# Nanobody mutants against the P58IPK J domain

The target is the J domain of the *Arabidopsis thaliana* DnaJ protein P58IPK homolog: DWYKILGISRTASISEIKKAYKKLALQWHPDKNVGNREEAENKFREIAAAYEILGDDDKRARFDRGE

The starting nanobody is: QVQLVESGGGLVQPGGSLRLSCAASGFTIPPNYEIAFGWFRQAPGQGLEAVAAIFVDDGDIYYADSVKGRFTISRDNSKNTLYLQMNSLRAEDTAVYYCAALFFNRENPANFYSYWGQGTLVTVSS

The predicted pose of the binder on its target:
Amino acid sequence: DWYKILGISRTASISEIKKAYKKLALQWHPDKNVGNREEAENKFREIAAAYEILGDDDKRARFDRGE
Amino acid sequence: QVQLVESGGGLVQPGGSLRLSCAASGFTIPPNYEIAFGWFRQAPGQGLEAVAAIFVDDGDIYYADSVKGRFTISRDNSKNTLYLQMNSLRAEDTAVYYCAALFFNRENPANFYSYWGQGTLVTVSS
Repeated sequence: DWYKILGISRTASISEIKKAYKKLALQWHPDKNVGNREEAENKFREIAAAYEILGDDDKRARFDRGE
Repeated sequence: QVQLVESGGGLVQPGGSLRLSCAASGFTIPPNYEIAFGWFRQAPGQGLEAVAAIFVDDGDIYYADSVKGRFTISRDNSKNTLYLQMNSLRAEDTAVYYCAALFFNRENPANFYSYWGQGTLVTVSS
């Protein structure tokens, strides 16, 4: 569930989605987390995947419809 | 090539204030990237903590809960300089503070990169 990955409501606005992504990106940026880089890369990839869908109006609408 | 140089660290008593500066140079923003300028810190034996950041496109500001109300991040675009005003300092604020520029691709959010300064030491002690 992409909304769970970003830690936001299914009714979140695009602005809230962007802010959630930005906060998590700061937290899990691989260059910040050298000592646990593989874990950080996996987390960041997951966050980026969620934002790729939820941050685009068309892709989000398709996801919400179950497509 | 981007260079980030921190200054303003030092020894200060609890309750005191310091202002950190980060001079940026060689800066070029690729067309499809958004940039966050931020301060990160690392206390002895701890991992890096994001302290505060400014996102350039919309001006959004992030603060860690531990510094809200005490620290203020700001930017002088004309001098390409990032500041961190630190007030009401506590012993637990003791850390090496790093300036960073984080780049996020708008079309491919998994594409990212960053530049980091060398750090400036802040010691809060009586």

The site is largely helical. The nanobody's CDR2 loop faces target Lys19, Lys22, Lys23 and Leu26, CDR3 covers the area around target His29, Asp31 and Phe44, and the framework meets target Lys32.

All structures and outcomes here are computed predictions, and none was measured in a lab. Numbering runs sequentially along each chain, without an antibody scheme. Every mutation is in the nanobody and is made on the running best, which changes only when a mutant beats it.

## Asn32 to Ser

Q: What does Asn32 to Ser do in CDR1?

A: Predicted binding is about the same. Neither residue keeps in contact with the target.

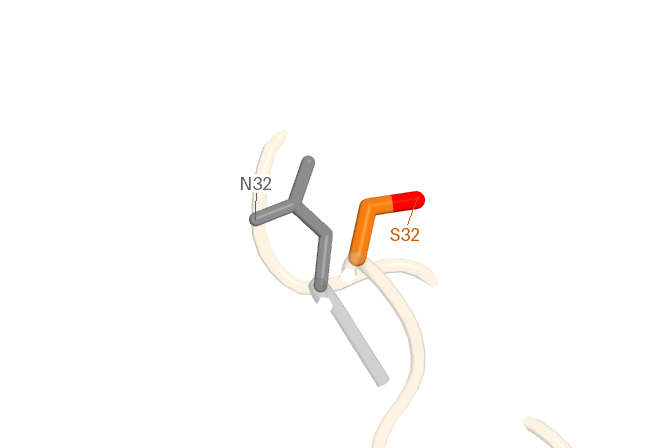
Asn32 to Ser, with the old side chain gray and the new orange; target residues, blue in close-ups, are too distant to appear. Only one of the repeated predictions is pictured each time, with dashes for its possible hydrogen bonds; some don't hold up in repeat predictions, and the text doesn't count them.

## Asp60 to Glu

Q: How does Asp60 to Glu fare in CDR2?

A: Computed binding holds level, although the longer acid adds a salt bridge to target Lys19.

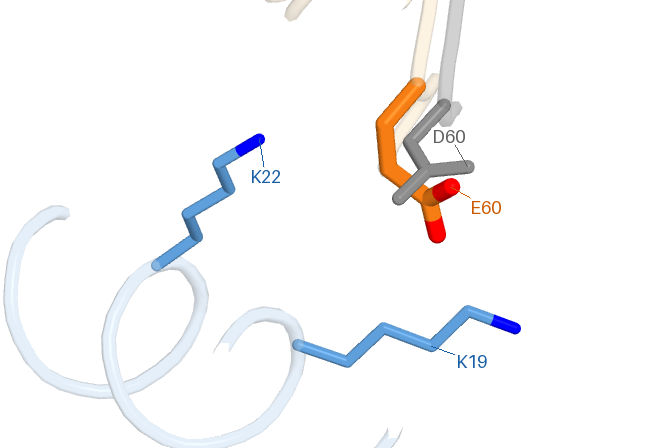
Asp60 to Glu, with target Lys19 and Lys22.

## Phe104 to Trp

Q: What follows from Phe104 to Trp in CDR3?

A: It is predicted to boost binding and becomes the running best. Tryptophan still lies against target Ala25, His29 and Phe44, and adds a hydrogen bond to target Tyr21 that phenylalanine's ring cannot make. Next door, the backbone of binder Phe103 gains one to target His29. Both probably help seat the loop.

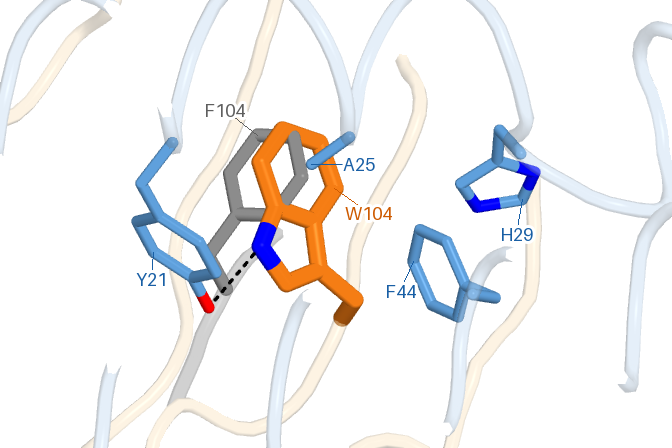
Phe104 to Trp, with target Tyr21, Ala25, His29 and Phe44.

## Phe55 to Met, Ser114 to Lys

Q: What if Phe55 to Met accompanies Ser114 to Lys?

A: Predicted affinity decreases sharply. Met55 preserves CDR2's contacts with target Lys22 and Leu26. In CDR3, Lys114 loses serine's hydrogen bonds to target Asp31, and the nanobody shifts. That suggests position 114, though neither mutation is tested alone.

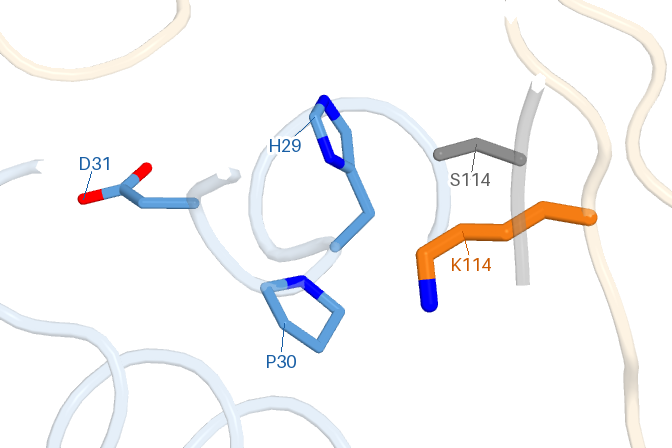
Ser114 to Lys, with target His29, Pro30 and Asp31.

## Arg106 to Gln, Ser114 to Thr

Q: How do Arg106 to Gln and Ser114 to Thr perform in CDR3?

A: Computed binding goes down. Position 106 gives up only a faint touch on target Tyr21. Thr114, despite retaining a hydroxyl, rests on target His29 instead of bonding to Asp31, which may be the costlier change.

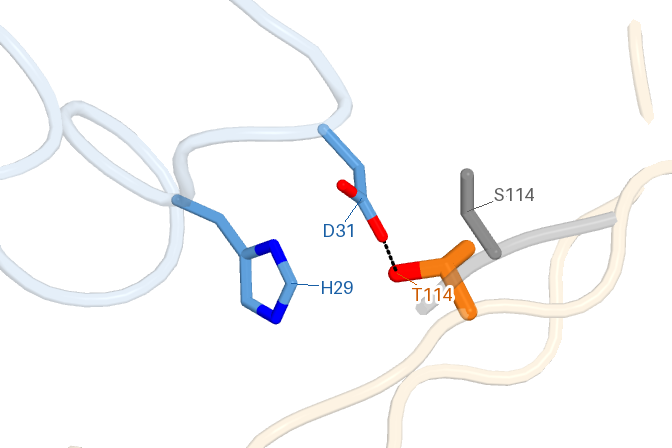
Ser114 to Thr, with target His29 and Asp31.

## Ala53 to Arg

Q: What happens with Ala53 to Arg in CDR2?

A: It is predicted to diminish binding greatly. Arginine presses on target Leu26, which alanine only grazes, while framework Phe40 and Leu48 lose their packing against target Leu26 and Lys32, respectively. A long, charged side chain probably crowds this spot.

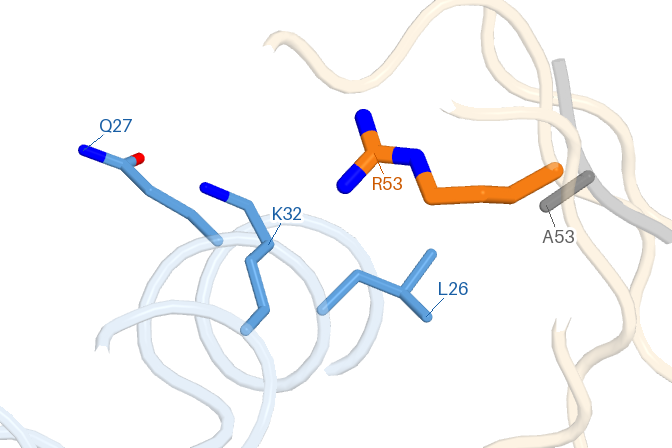
Ala53 to Arg, with target Leu26, Gln27 and Lys32.

## Leu102 to Ile, Phe112 to Pro

Q: What comes of Leu102 to Ile with Phe112 to Pro in CDR3?

A: The pair comes out behind in the prediction. Ile102 still meets target His29. Pro112 keeps target His29 and Phe44 but lacks phenylalanine's reach to Pro30, Asp31, Arg37 and Glu41, a plausible source of the loss.

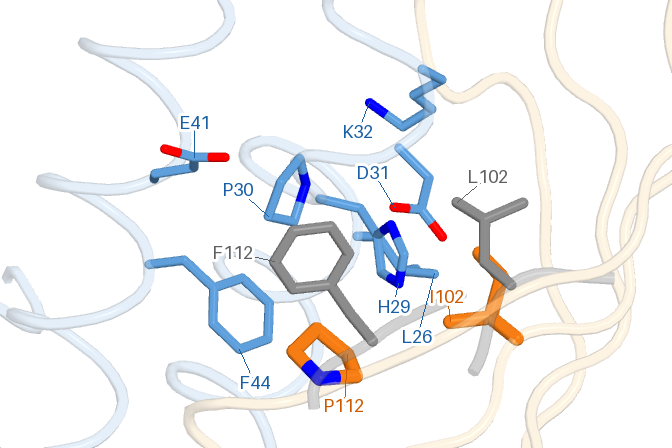
Leu102 to Ile and Phe112 to Pro, with target His29, Pro30, Glu41 and Phe44.

## Pro109 to Tyr, Ser114 to Tyr

Q: And Pro109 to Tyr with Ser114 to Tyr, also in CDR3?

A: Predicted affinity decreases. Tyr109 stays on target Ala48 and trades Phe44 for Tyr51. Tyr114 leaves target Asp31 for His29 and Pro30, and the nanobody moves. Either mutation could contribute.

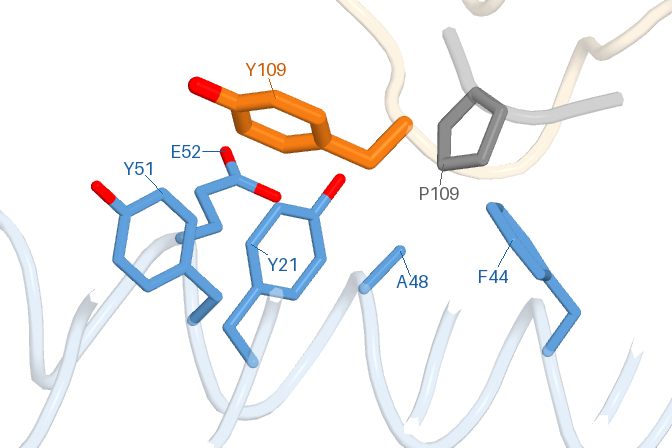
Pro109 to Tyr, with target Phe44, Ala48 and Tyr51.

## Phe55 to Tyr, Tyr62 to Glu

Q: What do Phe55 to Tyr and Tyr62 to Glu do in CDR2?

A: The prediction hardly moves. Tyr55 retains target Lys22 and Leu26. Glu62 gives up target Leu26 but forms a salt bridge with Lys23, perhaps an even trade.

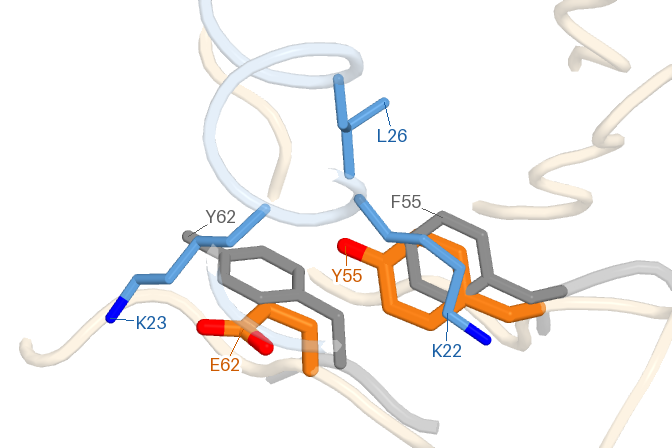
Phe55 to Tyr and Tyr62 to Glu, with target Lys22, Lys23 and Leu26.

## Trp104 to Thr

Q: How does Trp104 to Thr compare?

A: Computed binding goes down. Threonine merely brushes target Tyr21, losing that hydrogen bond and the packing against Ala25, His29 and Phe44. This patch appears to need a large ring.

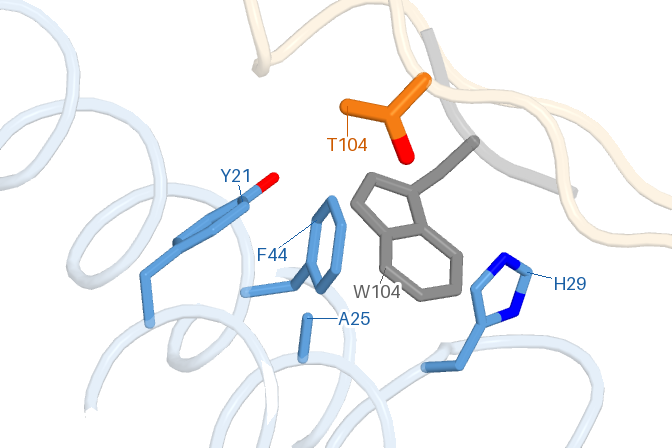
Trp104 to Thr, with target Tyr21, Ala25, His29 and Phe44.

## Leu102 to Arg

Q: What is the effect of Leu102 to Arg?

A: The mutant comes out far behind in the prediction. Arginine stays against target His29 and adds hydrogen bonds to it and to the Ala25 backbone. However, the nanobody shifts and binder Phe103 loses its backbone bond to His29, so the new bonds seem to cost the overall fit.

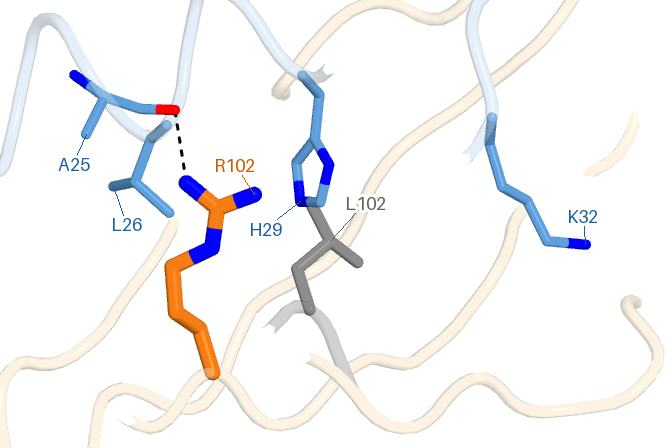
Leu102 to Arg, with target Ala25, Leu26, His29 and Lys32.

## Tyr113 to Gln

Q: What about Tyr113 to Gln in CDR3?

A: Predicted affinity is essentially unchanged. A backbone hydrogen bond to target His29 gives way to glancing contact with His29 and Asp31, suggesting that little depends on this tyrosine.

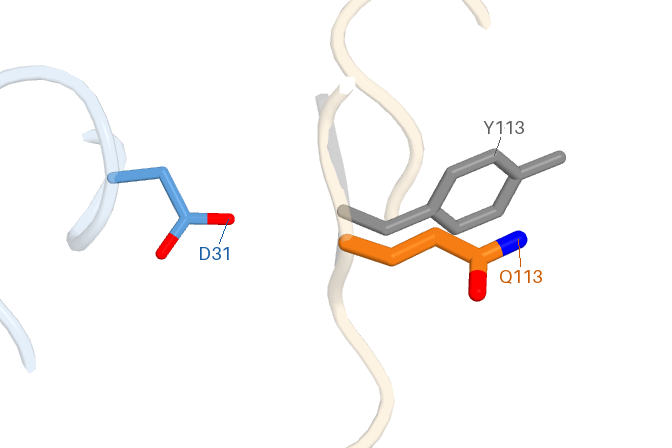
Tyr113 to Gln, with target Asp31.

## Arg106 to Val, Phe112 to Tyr

Q: How do Arg106 to Val and Phe112 to Tyr fare together?

A: Predicted affinity increases, and both join Trp104 in the running best. Val106 settles against target Tyr21 and Tyr51, where arginine only skims Tyr21. Tyr112 keeps a ring on target His29, Pro30 and Asp31 while hydrogen bonding to Arg37 and Glu41. The gain could come from either mutation or both.

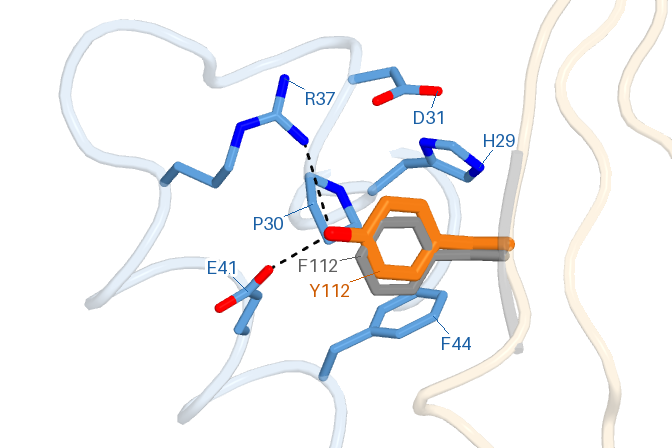
Phe112 to Tyr, with target His29, Pro30, Arg37 and Glu41.

## Tyr62 to Phe

Q: What does Tyr62 to Phe change?

A: Computed binding stays about level. Either ring lies against target Lys23 and Leu26, so the hydroxyl looks dispensable.

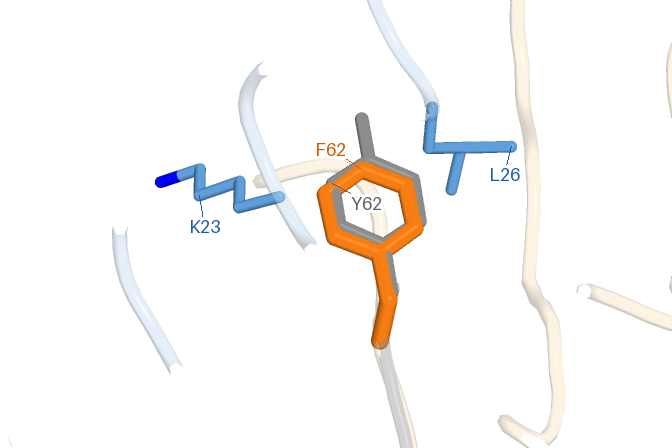
Tyr62 to Phe, with target Lys23 and Leu26.

## Phe103 to Tyr, Ser114 to Tyr

Q: What if Phe103 to Tyr is paired with Ser114 to Tyr?

A: Computed binding goes down steeply. The nanobody repositions, residue 103 loses its backbone bond to target His29, and Tyr114 exchanges the bonds to target Asp31 for contact with His29 and Pro30.

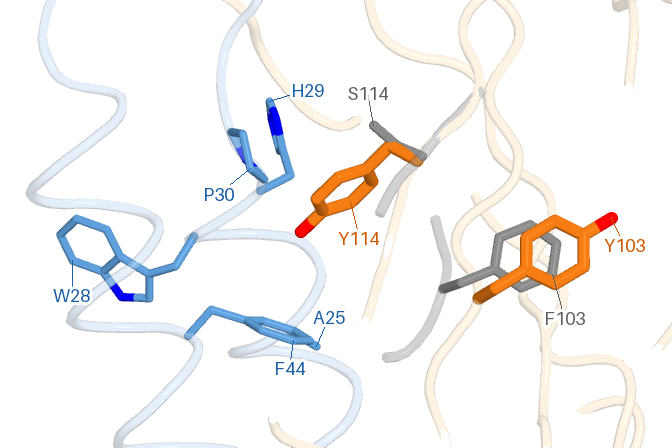
Phe103 to Tyr and Ser114 to Tyr near target His29 and Pro30, with the old binder overlaid on the new pose.

## Ser114 to Tyr

Q: What does Ser114 to Tyr do alone?

A: It is predicted to diminish binding severely. The bonds to target Asp31 vanish, the nanobody shifts, and even unmutated binder Phe103 lets go of target His29. This mutation suffices for a large loss, probably because a bulky ring cannot fit where serine bonds.

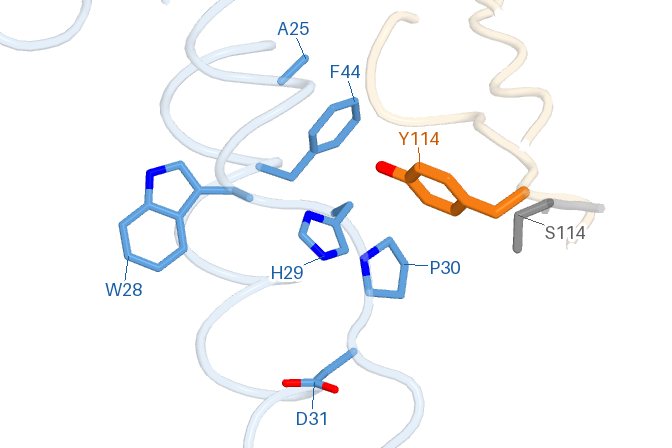
Ser114 to Tyr near target His29, Pro30 and Asp31, with the old binder overlaid nowhere and only this edit shown.

## Asp58 to Leu, Tyr112 to Arg

Q: Where do Asp58 to Leu and Tyr112 to Arg lead?

A: They come out behind in the prediction. Leu58 forfeits a CDR2 salt bridge to target Lys22. Arg112 forms one with target Glu41 but brings its positive charge close to Arg37. The lost bridge and the repulsion may both count.

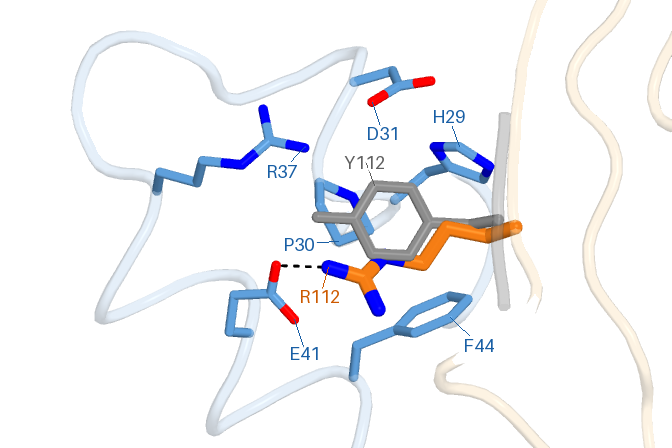
Tyr112 to Arg, with target Arg37, Glu41 and Phe44.

## Tyr112 to Ile, Ser114 to His

Q: How about Tyr112 to Ile with Ser114 to His?

A: Predicted affinity decreases greatly. Ile112 reaches only target Phe44, His114 makes no hydrogen bond to target Asp31, and the nanobody sits differently. Together they seem to loosen CDR3's hold on the target from His29 to Asp31.

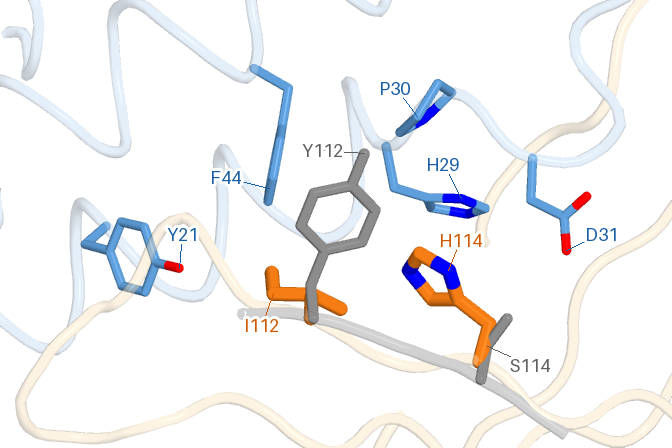
Tyr112 to Ile and Ser114 to His near target His29, Asp31 and Phe44, with the old binder overlaid on the new pose.

## Ala36 to Pro

Q: What results from Ala36 to Pro in CDR1?

A: Computed binding goes up, and the mutation enters the running best. Proline rests against target Leu26, which alanine scarcely reaches. Binder Trp104 also gains contact with that leucine as binder Phe55 loses it. The compact, nonpolar ring plausibly fills a gap.

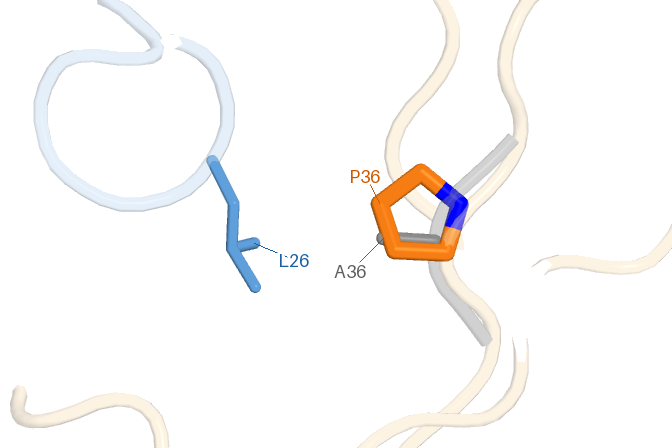
Ala36 to Pro, with target Leu26.

## The overall best and what the predictions favor

The best design carries Ala36 to Pro, Phe104 to Trp, Arg106 to Val and Phe112 to Tyr. It comes out far ahead of the start in the prediction, with a confidently modelled interface.

Its sequence is: QVQLVESGGGLVQPGGSLRLSCAASGFTIPPNYEIPFGWFRQAPGQGLEAVAAIFVDDGDIYYADSVKGRFTISRDNSKNTLYLQMNSLRAEDTAVYYCAALFWNVENPANYYSYWGQGTLVTVSS

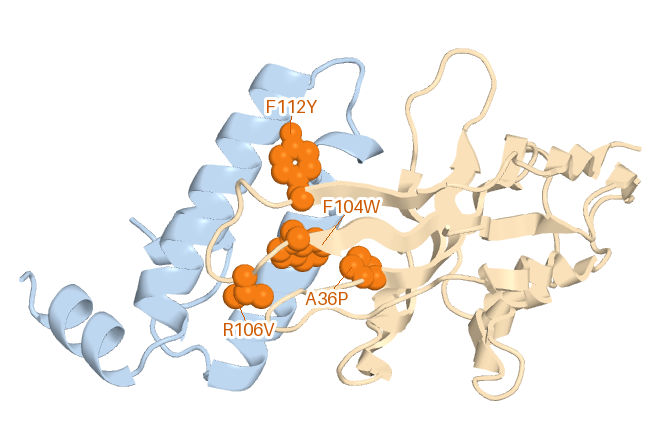
The final complex, target pale blue and binder pale orange, with side chains that differ from the start as orange spheres.

CDR3 carries much of the interface. The predictions favor tryptophan at 104, covering target Ala25, His29 and Phe44 while bonding to Tyr21, and serine at 114, bonding to target Asp31. Every mutant that replaces this serine falls behind, though only tyrosine is tested alone. They also favor leucine at 102 against target His29 and, as a pair, nonpolar valine at 106 by target Tyr51 and tyrosine at 112, whose hydroxyl can reach target Glu41.

Around target Leu26, compact nonpolar residues do best, namely proline at 36 and alanine at 53. Binder Asp58 and Asp60 complement the target's lysines, although an added salt bridge nearby brings no clear predicted gain. Positions 32, 60, 62 and 113 tolerate the changes tried. The predictions argue against arginine at 53 or 102, a small residue at 104, bulk at 114 and, on the evidence of paired mutations only, losing the aromatic ring at 112.